The binder covers a patch of mostly exposed loops on diadenosine tetraphosphate hydrolase from Candidatus Shapirobacteria. It is a helical minibinder of 69 residues. All structures here are modelled, and every binding outcome is a prediction drawn from them rather than a measurement.

Target sequence: MDDCIFCKIVKGDIPCYKVYEDDKYLGFLDIKPLNIGNSLLIPKDHHHWVYDVPNFGQYFEIAKKIALETKNIVNAEAVSFLTLGYEVPHAHIRIIPRFPNDLHTHGIDTNLIVNQSKEDFVEISAKIFNLLK

Starting binder: NKKKITEKEMAEIIKDLSEEFKGLGRLYLEAFNAGDKKKVEAYYYVLQMFLGSEEVEKFFKKFDEAANQ

Backbone model:
């Protein structure tokens, strides 16, 4: 889709901090992270909702791989998965590391964006990508 | 008070960007011309995140000069 920001990221028109890539999926750090190491996993083909992505189970198995490596790299206690689709109508799994006493408490507040330095974006993405390639 | 950026001006504004960022620069300028405030804000943020300080300053200086003619 010419107007989809995530399709532009897949094409390389918009840069990203890549954490995973294969012929069907692209994973990258969210530049407005909800916690340190927060990433997104998207299909390369444009589907609006996560349940429209062919082989839905495989899609989440890859999200799990990213989650487990991210958990270890950023020393998170757990990882939350969230799927929305109202603002960007391209399927994405939000992979959100969780920490003791983080501000999300009983749920994820998508307005609670944390500071993550450019150096951390580069370091975290490179570590995850190299472990998953 | 800001005018739309012509294709010739776009080429000049993005000329000194690294090849990998010329597409992003063009997307910002196209969003500006379309009056799409949400995309302008989003692309502004991405430019700040990925470009070096000197590239960002030069890009926006050239953009401001063109838009204020």
């Amino acid at each position: 889709m010419d107007d989809c920001i995530f399709c532009k990221i897949v094409k390389g028109d918009i840069p990203c901090y890549k954490v995973y890539e294969d012929d069907k999926y692209l994973g990258f750090l969210d530049i407005k992270p909800l916690n340190i190491g927060n990433s997104l996993l998207i299909p390369k083909d444009h589907h609006h909702w996560v349940y429209d992505v062919p082989n839905f189970g495989q899609y989440f198995e890859i999200a799990k791989k990213i989650a487990l490596e991210t958990k270890n790299i950023v020393n998170a206690e757990a990882v939350s998965f969230l799927t929305l689709g109202y603002e960007v109508p391209h399927a994405h799994i939000r992979i959100i590391p969780r920490f003791p006493n983080d501000l999300h408490t009983h749920g994820i507040d998508t307005n609670l964006i944390v500071n993550q330095s450019k150096e951390d974006f580069v370091e975290i993405s490179a570590k995850i990508f190299n472990l998953l390639k | 008070n800001k005018k739309k950026i012509t294709e010739k001006e776009m080429a000049e504004i993005i000329k000194d960007l690294s090849e990998e960022f010329k597409g992003l620069g063009r997307l910002y300028l196209e969003a500006f011309n379309a009056g799409d405030k949400k995309k302008v804000e989003a692309y502004y943020y991405v430019l700040q995140m990925f470009l070096g300080s000197e590239e960002v300053e030069k890009f926006f200086k050239k953009f401001d000069e063109a838009a204020n003619q």

The patch centres on the target loop from D13 to Y17, with I14 and P15 offering nonpolar surface. Around it lie target D3, K8, I31, K32 and F121. The binder's second helix presents F21, L24 and L27 to this surface, and its third presents K39, Y43, Y45, V46, M49 and F50. Substitutions always refer to the binder.

## Mutant 1

Together, L24R, L27Q and Y45R are expected to reduce affinity sharply. Originally, binder L24 rests on target P15, L27 on target K8, D13 and I14, and Y45 on target I31 and K32. The mutant has no reliable pose, so its new contacts are unknown. Charged and polar groups are costly to bury, which probably makes them poor replacements here. The starting design stays.

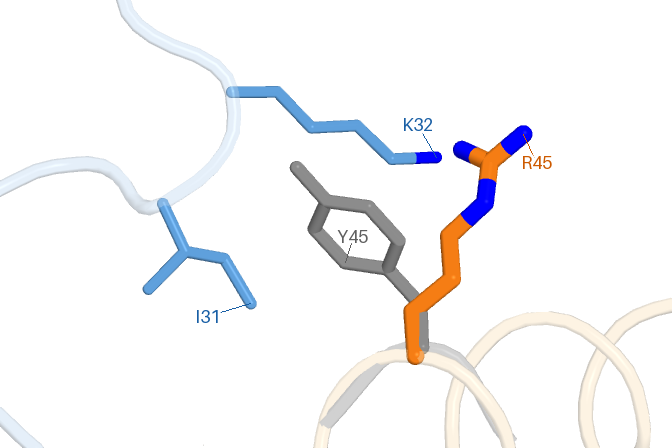
Y45R laid onto the earlier pose near target I31 and K32, with the old side chain gray, the new one orange and target residues blue. Throughout, dashed lines are the polar contacts of just the one model drawn; the text follows the consensus of the predictions, so the two can differ.

## Mutant 2

With K15A, F21N and V46I, predicted affinity is about unchanged. Binder position 15 makes no lasting contact either way. N21 loses the phenylalanine's contact with target P15, while I46 shifts from target P15 to I14 and I31. A loss and a gain may be cancelling. The substitutions are not kept.

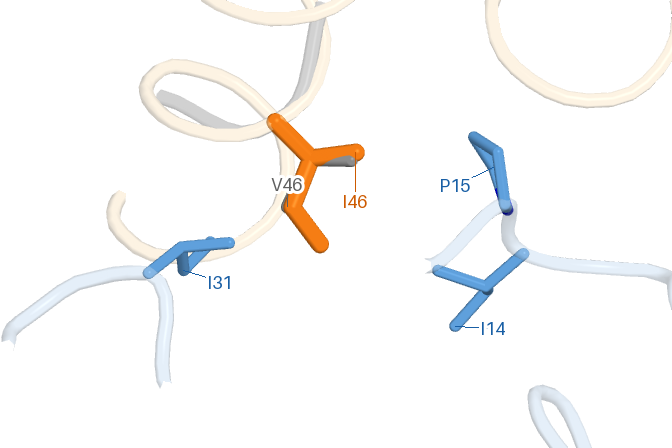
V46I with target I14, P15 and I31.

## Mutant 3

The mutant carrying K39R and F50Y is expected to be a weaker binder. In the starting design, K39 forms a salt bridge with target D3, and F50 lies against target P15, C16, Y17 and I31. Both substitutions are conservative, preserving the charge and the ring, yet the mutant cannot be placed with confidence. Either could be responsible, and both are dropped.

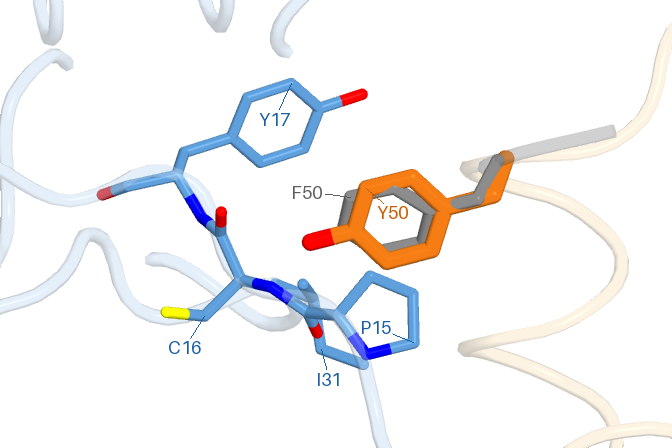
F50Y with target P15, C16, Y17 and I31.

## Mutant 4

Pairing G23N with F50Y also lowers predicted affinity. Binder G23 only grazes target D13, so it has little contact to lose, and the mutant's pose is uncertain. Suspicion falls on the recurring tyrosine, whose hydroxyl may be awkward to accommodate, although it is not tested alone.

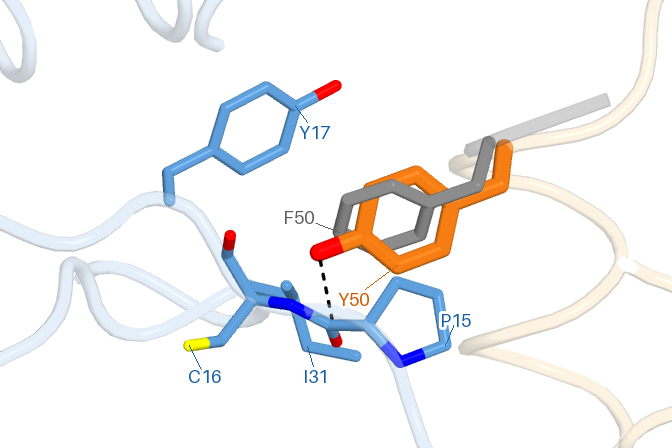
F50Y amid target P15, C16, Y17 and I31.

## Mutant 5

The modelled interface deteriorates with L24V and L27I. The original leucines cover target P15 and the neighbouring K8, D13 and I14; their replacements yield no dependable pose. Valine and isoleucine are still hydrophobic, but they branch closer to the backbone and suit helices less well. Shape therefore seems to matter along with hydrophobicity.

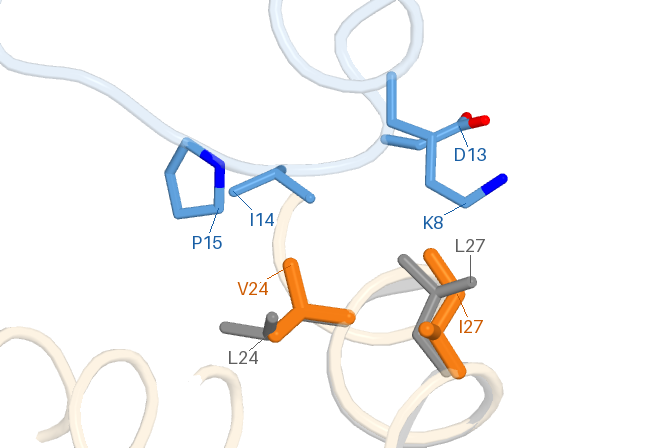
L24V and L27I laid onto the earlier pose beside target K8, D13, I14 and P15.

## Mutant 6

F21P with F50Y is expected to give a much weaker binder. Both original phenylalanines touch target P15, and the mutant has no trustworthy placement. Proline removes an aromatic ring and a backbone hydrogen bond donor, so it may disturb the second helix as well as the contact. The starting design remains the best design so far.

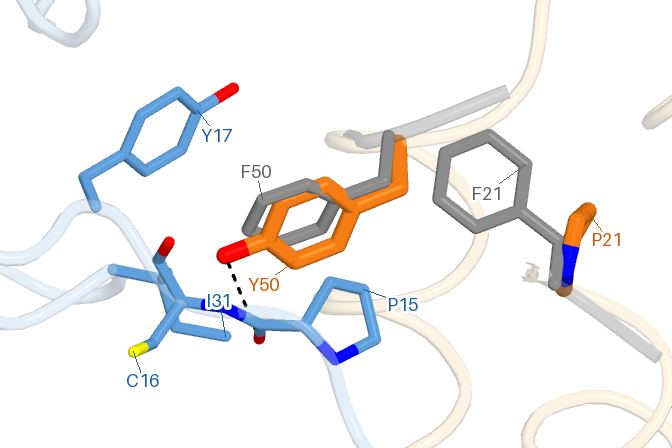
F21P and F50Y near target P15, C16, Y17 and I31.

## Mutant 7

G23P and V46I are expected to enhance affinity greatly. Where binder G23 merely brushes target D13, P23 packs against it. I46 keeps the valine's contact with target P15 and uses its extra carbon to reach I14.

Proline also stiffens the backbone, which may help hold this part of the binder against the loop. Since V46I brings no net gain in mutant 2, the proline is a plausible contributor, but F21N there clouds the comparison. This becomes the best design so far, and both substitutions carry forward.

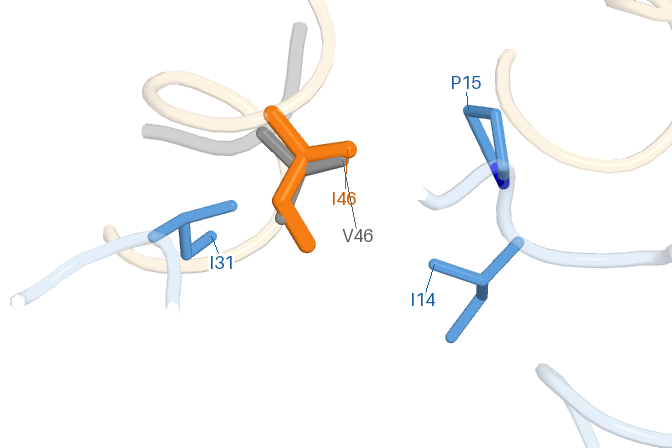
V46I beside target I14, P15 and I31.

## Mutant 8

Predicted affinity is far lower with Y45F and M49G. Binder F45 still rests on target I31 and K32, but without a hydroxyl it loses the hydrogen bond to the I31 backbone. G49 gives up the methionine's packing on target I31 and F121 and only skims Y17 and K118. Both losses may count, and glycine may also loosen the third helix. Mutant 7 stays.

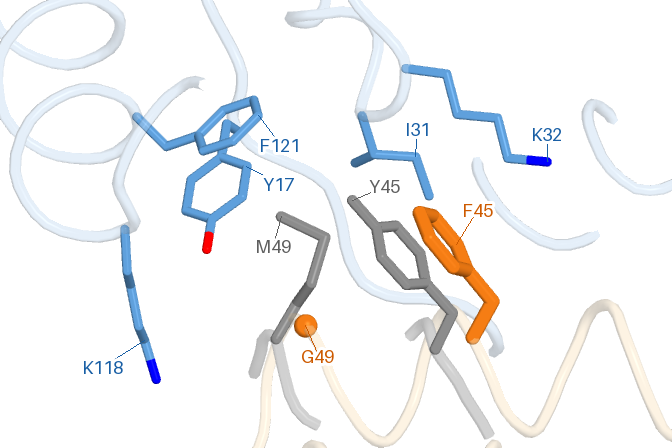
Y45F and M49G with target Y17, I31, K32, K118 and F121.

## Mutant 9

The modelled interface deteriorates badly with K39P and I46A. Binder P39 cannot form the salt bridge to target D3, and it sits within a helix that it may distort. A46 retreats from target I14 and P15, leaving only a faint touch on I31. Binder L24 picks up contact with target I14, apparently too little to compensate.

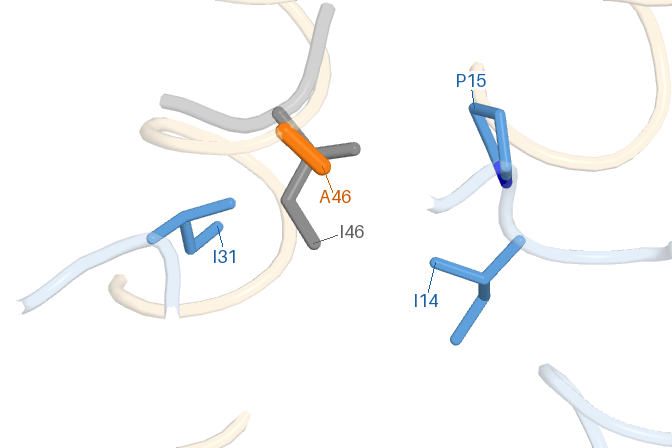
I46A with target I14, P15 and I31.

## Mutant 10

Combining D16G, M49V and F50Y is expected to reduce affinity. Binder position 16 stays away from the target, and V49 keeps target I31 but loses F121. Y50 hydrogen-bonds to the backbone of target P15 and trades packing on C16 for I31, while its own backbone bonds to target K118. Meanwhile, binder I46 loses target P15.

New hydrogen bonds do not guarantee a gain, since polar groups must shed water to form them. Added flexibility from the glycine is another possible cost. None of these changes is kept.

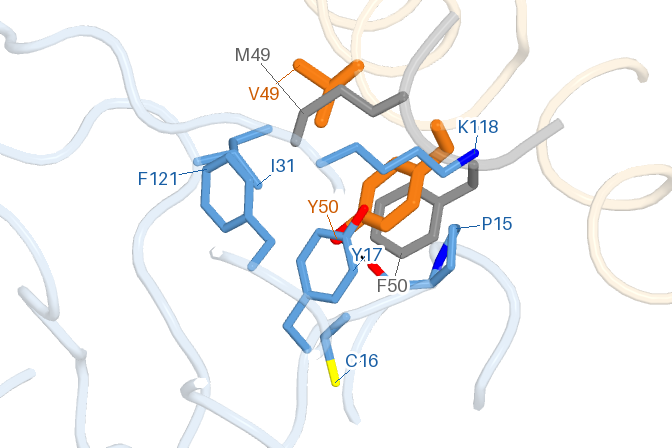
M49V and F50Y with target P15, C16, Y17, I31, K118 and F121.

## Mutant 11

A much weaker binder is expected from L24K and M49I. The replaced residues cover target P15 and target I31 and F121, respectively, and no convincing pose emerges for the mutant. As in mutant 1, a positive charge at binder position 24 may be poorly suited to a nonpolar contact. The isoleucine's share is unknown.

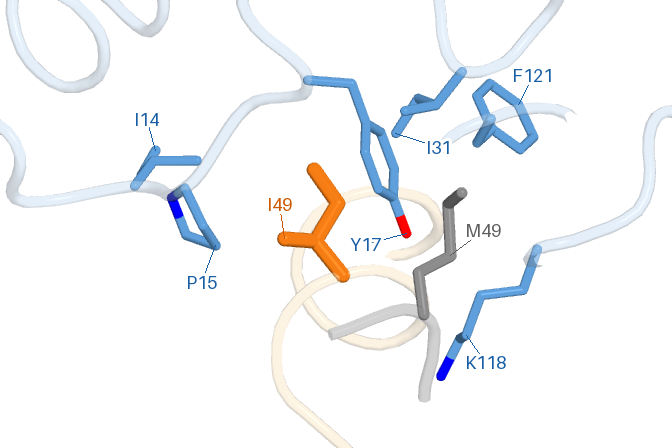
M49I near target P15, Y17, I31 and F121.

## Mutant 12

With F21K and M49Y, predicted affinity drops steeply. Binder F21 normally lies on target P15 and M49 on target I31 and F121, but the mutant's placement is unresolved. Lysine lacks the flat face that suits a proline ring, and tyrosine may be too bulky for the flexible methionine's space.

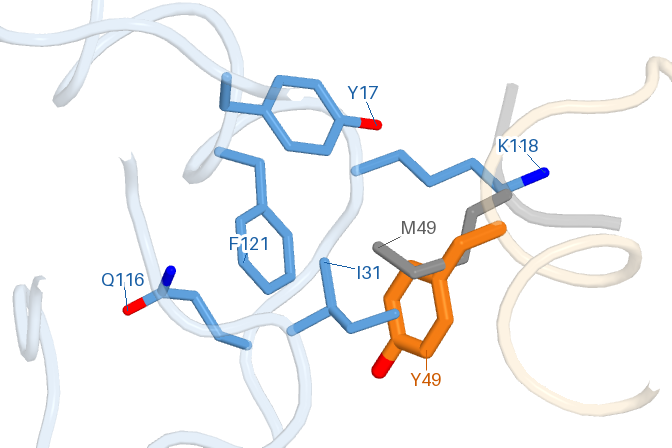
M49Y near target Y17, I31, K118 and F121.

## Mutant 13

Y45I, Q48E and F50W are expected to reduce affinity severely. Binder I45 retains packing on target I31 and K32 but loses the hydrogen bond, and E48 loses the bond from its backbone to target K118. W50 touches the same target residues as before, P15, C16 and Y17, while binder F21 comes away from P15, possibly displaced by the larger ring.

Salt bridges appear from binder K38 to target E87 and from binder E41 to target K32, and binder K39 bonds to the target D3 backbone. These peripheral gains seem unable to offset the losses. Mutant 7 is still the best design so far.

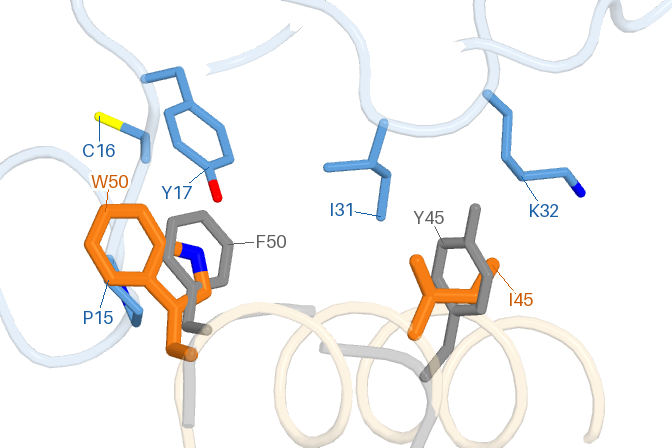
Y45I and F50W with target P15, C16, Y17, I31 and K32.

## Mutant 14

Predicted affinity is much lower for L27V, M49N and F50Y. The original side chains span target K8, the central loop, I31 and F121, and no credible pose survives their replacement. Valine shortens one nonpolar contact and the other substitutions add polar groups, so several costs may be accumulating.

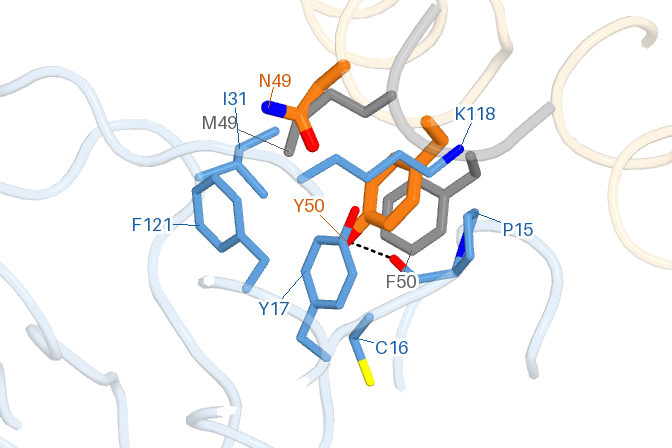
M49N and F50Y near target P15, C16, Y17, I31 and F121.

## Mutant 15

The modelled interface improves with A11K, A42E and M49V. Binder position 11 remains out of contact, E42 newly brushes target I5, and V49 holds target I31 while releasing F121. The backbone of binder F50 gains a hydrogen bond to target K118, although binder Y43 loses target I14 and I46 loses target P15.

These contacts do not clearly explain the gain. M49V also appears in mutant 10, so its effect cannot be separated from its partners. All three substitutions carry forward in the new best design so far.

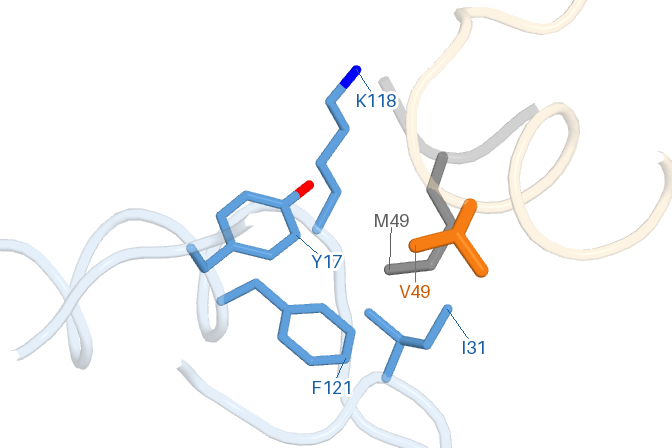
M49V with target Y17, I31, K118 and F121.

## Mutant 16

K2L and D36N leave predicted affinity essentially unchanged. Both positions lie in binder loops and make no persistent target contact before or after, which probably explains why removing their charges matters so little. Mutant 15 stays.

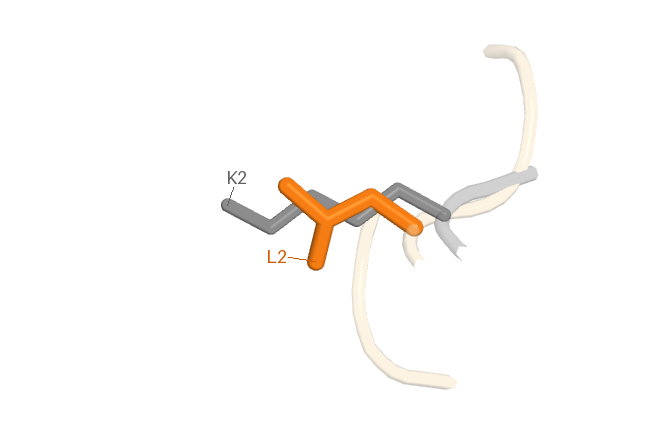
K2L, with no target residue close enough to draw.

## Mutant 17

For E41D, G52T and E54K, the modelled interface is about as good as before. Binder positions 41 and 54 stay clear of the target, and T52 grazes target K118 just as the glycine does. The backbones of binder V49 and L51 gain hydrogen bonds to that lysine, but such exposed bonds may be worth little. The substitutions are not retained.

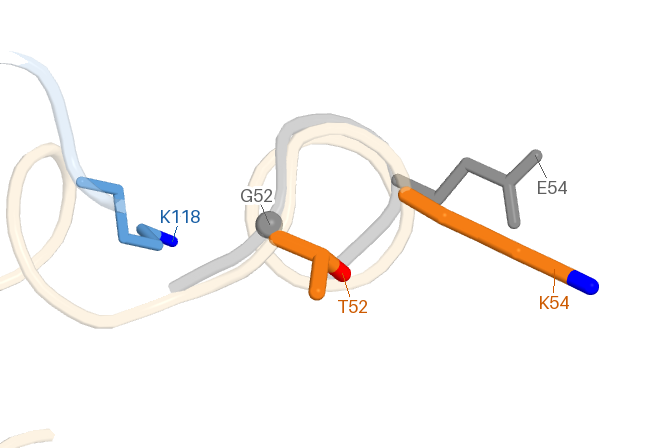
G52T and E54K with target K118.

## Mutant 18

Y45I, I46L and L51F are expected to make a far weaker binder. Binder I45 loses both the hydrogen bond and the packing at target I31 and K32. L46 keeps target I14 and adds I31, while F51 reaches target P15 where the leucine only brushed K118. Binder F21 and L24 both leave target P15, and L27 leaves target D13. The changes on and after the third helix seem to come at the expense of the second helix's fit.

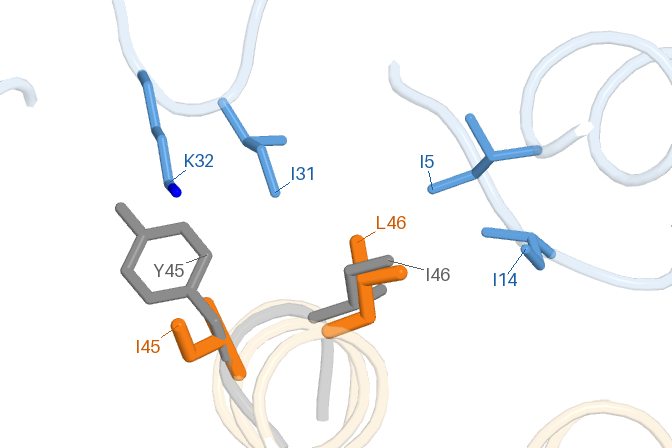
Y45I and I46L with target I5, I14, I31 and K32.

## What the predictions favor

The best design overall is mutant 15, carrying A11K, G23P, A42E, V46I and M49V. Its interface is confidently modelled, and its predicted affinity is far higher than that of the starting design.

Final binder: NKKKITEKEMKEIIKDLSEEFKPLGRLYLEAFNAGDKKKVEEYYYILQVFLGSEEVEKFFKKFDEAANQ

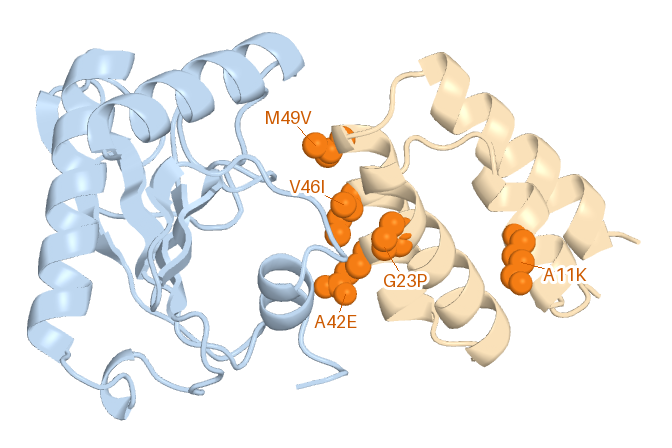
The whole final complex, with the target pale blue, the binder pale orange and side chains that differ from the start as orange spheres.

The predictions favor close nonpolar coverage of the target loop from D13 to Y17. Binder F21, L24 and F50 gather around target P15, while L27 and I46 cover target I14. P23 packs against target D13, to which L24 adds a backbone-to-backbone hydrogen bond. At binder position 49, a modest hydrophobic side chain on target I31 suffices, and contact with target F121 appears dispensable.

The favored polar anchors are binder K39, paired with target D3, and Y45, which combines packing on target I31 and K32 with a hydrogen bond to the I31 backbone.

Because substitutions come in groups, the cautions are inferences. The predictions argue against charge at binder positions 21 and 24, replacing the leucines at 24 and 27, losing the tyrosine at 45, shrinking 46 to alanine, and enlarging F50 to tyrosine or tryptophan. Proline fits at 23 but appears only in poorer mutants at 21 and 39. Extra polar contacts at the rim seem no substitute for a well-fitted nonpolar centre.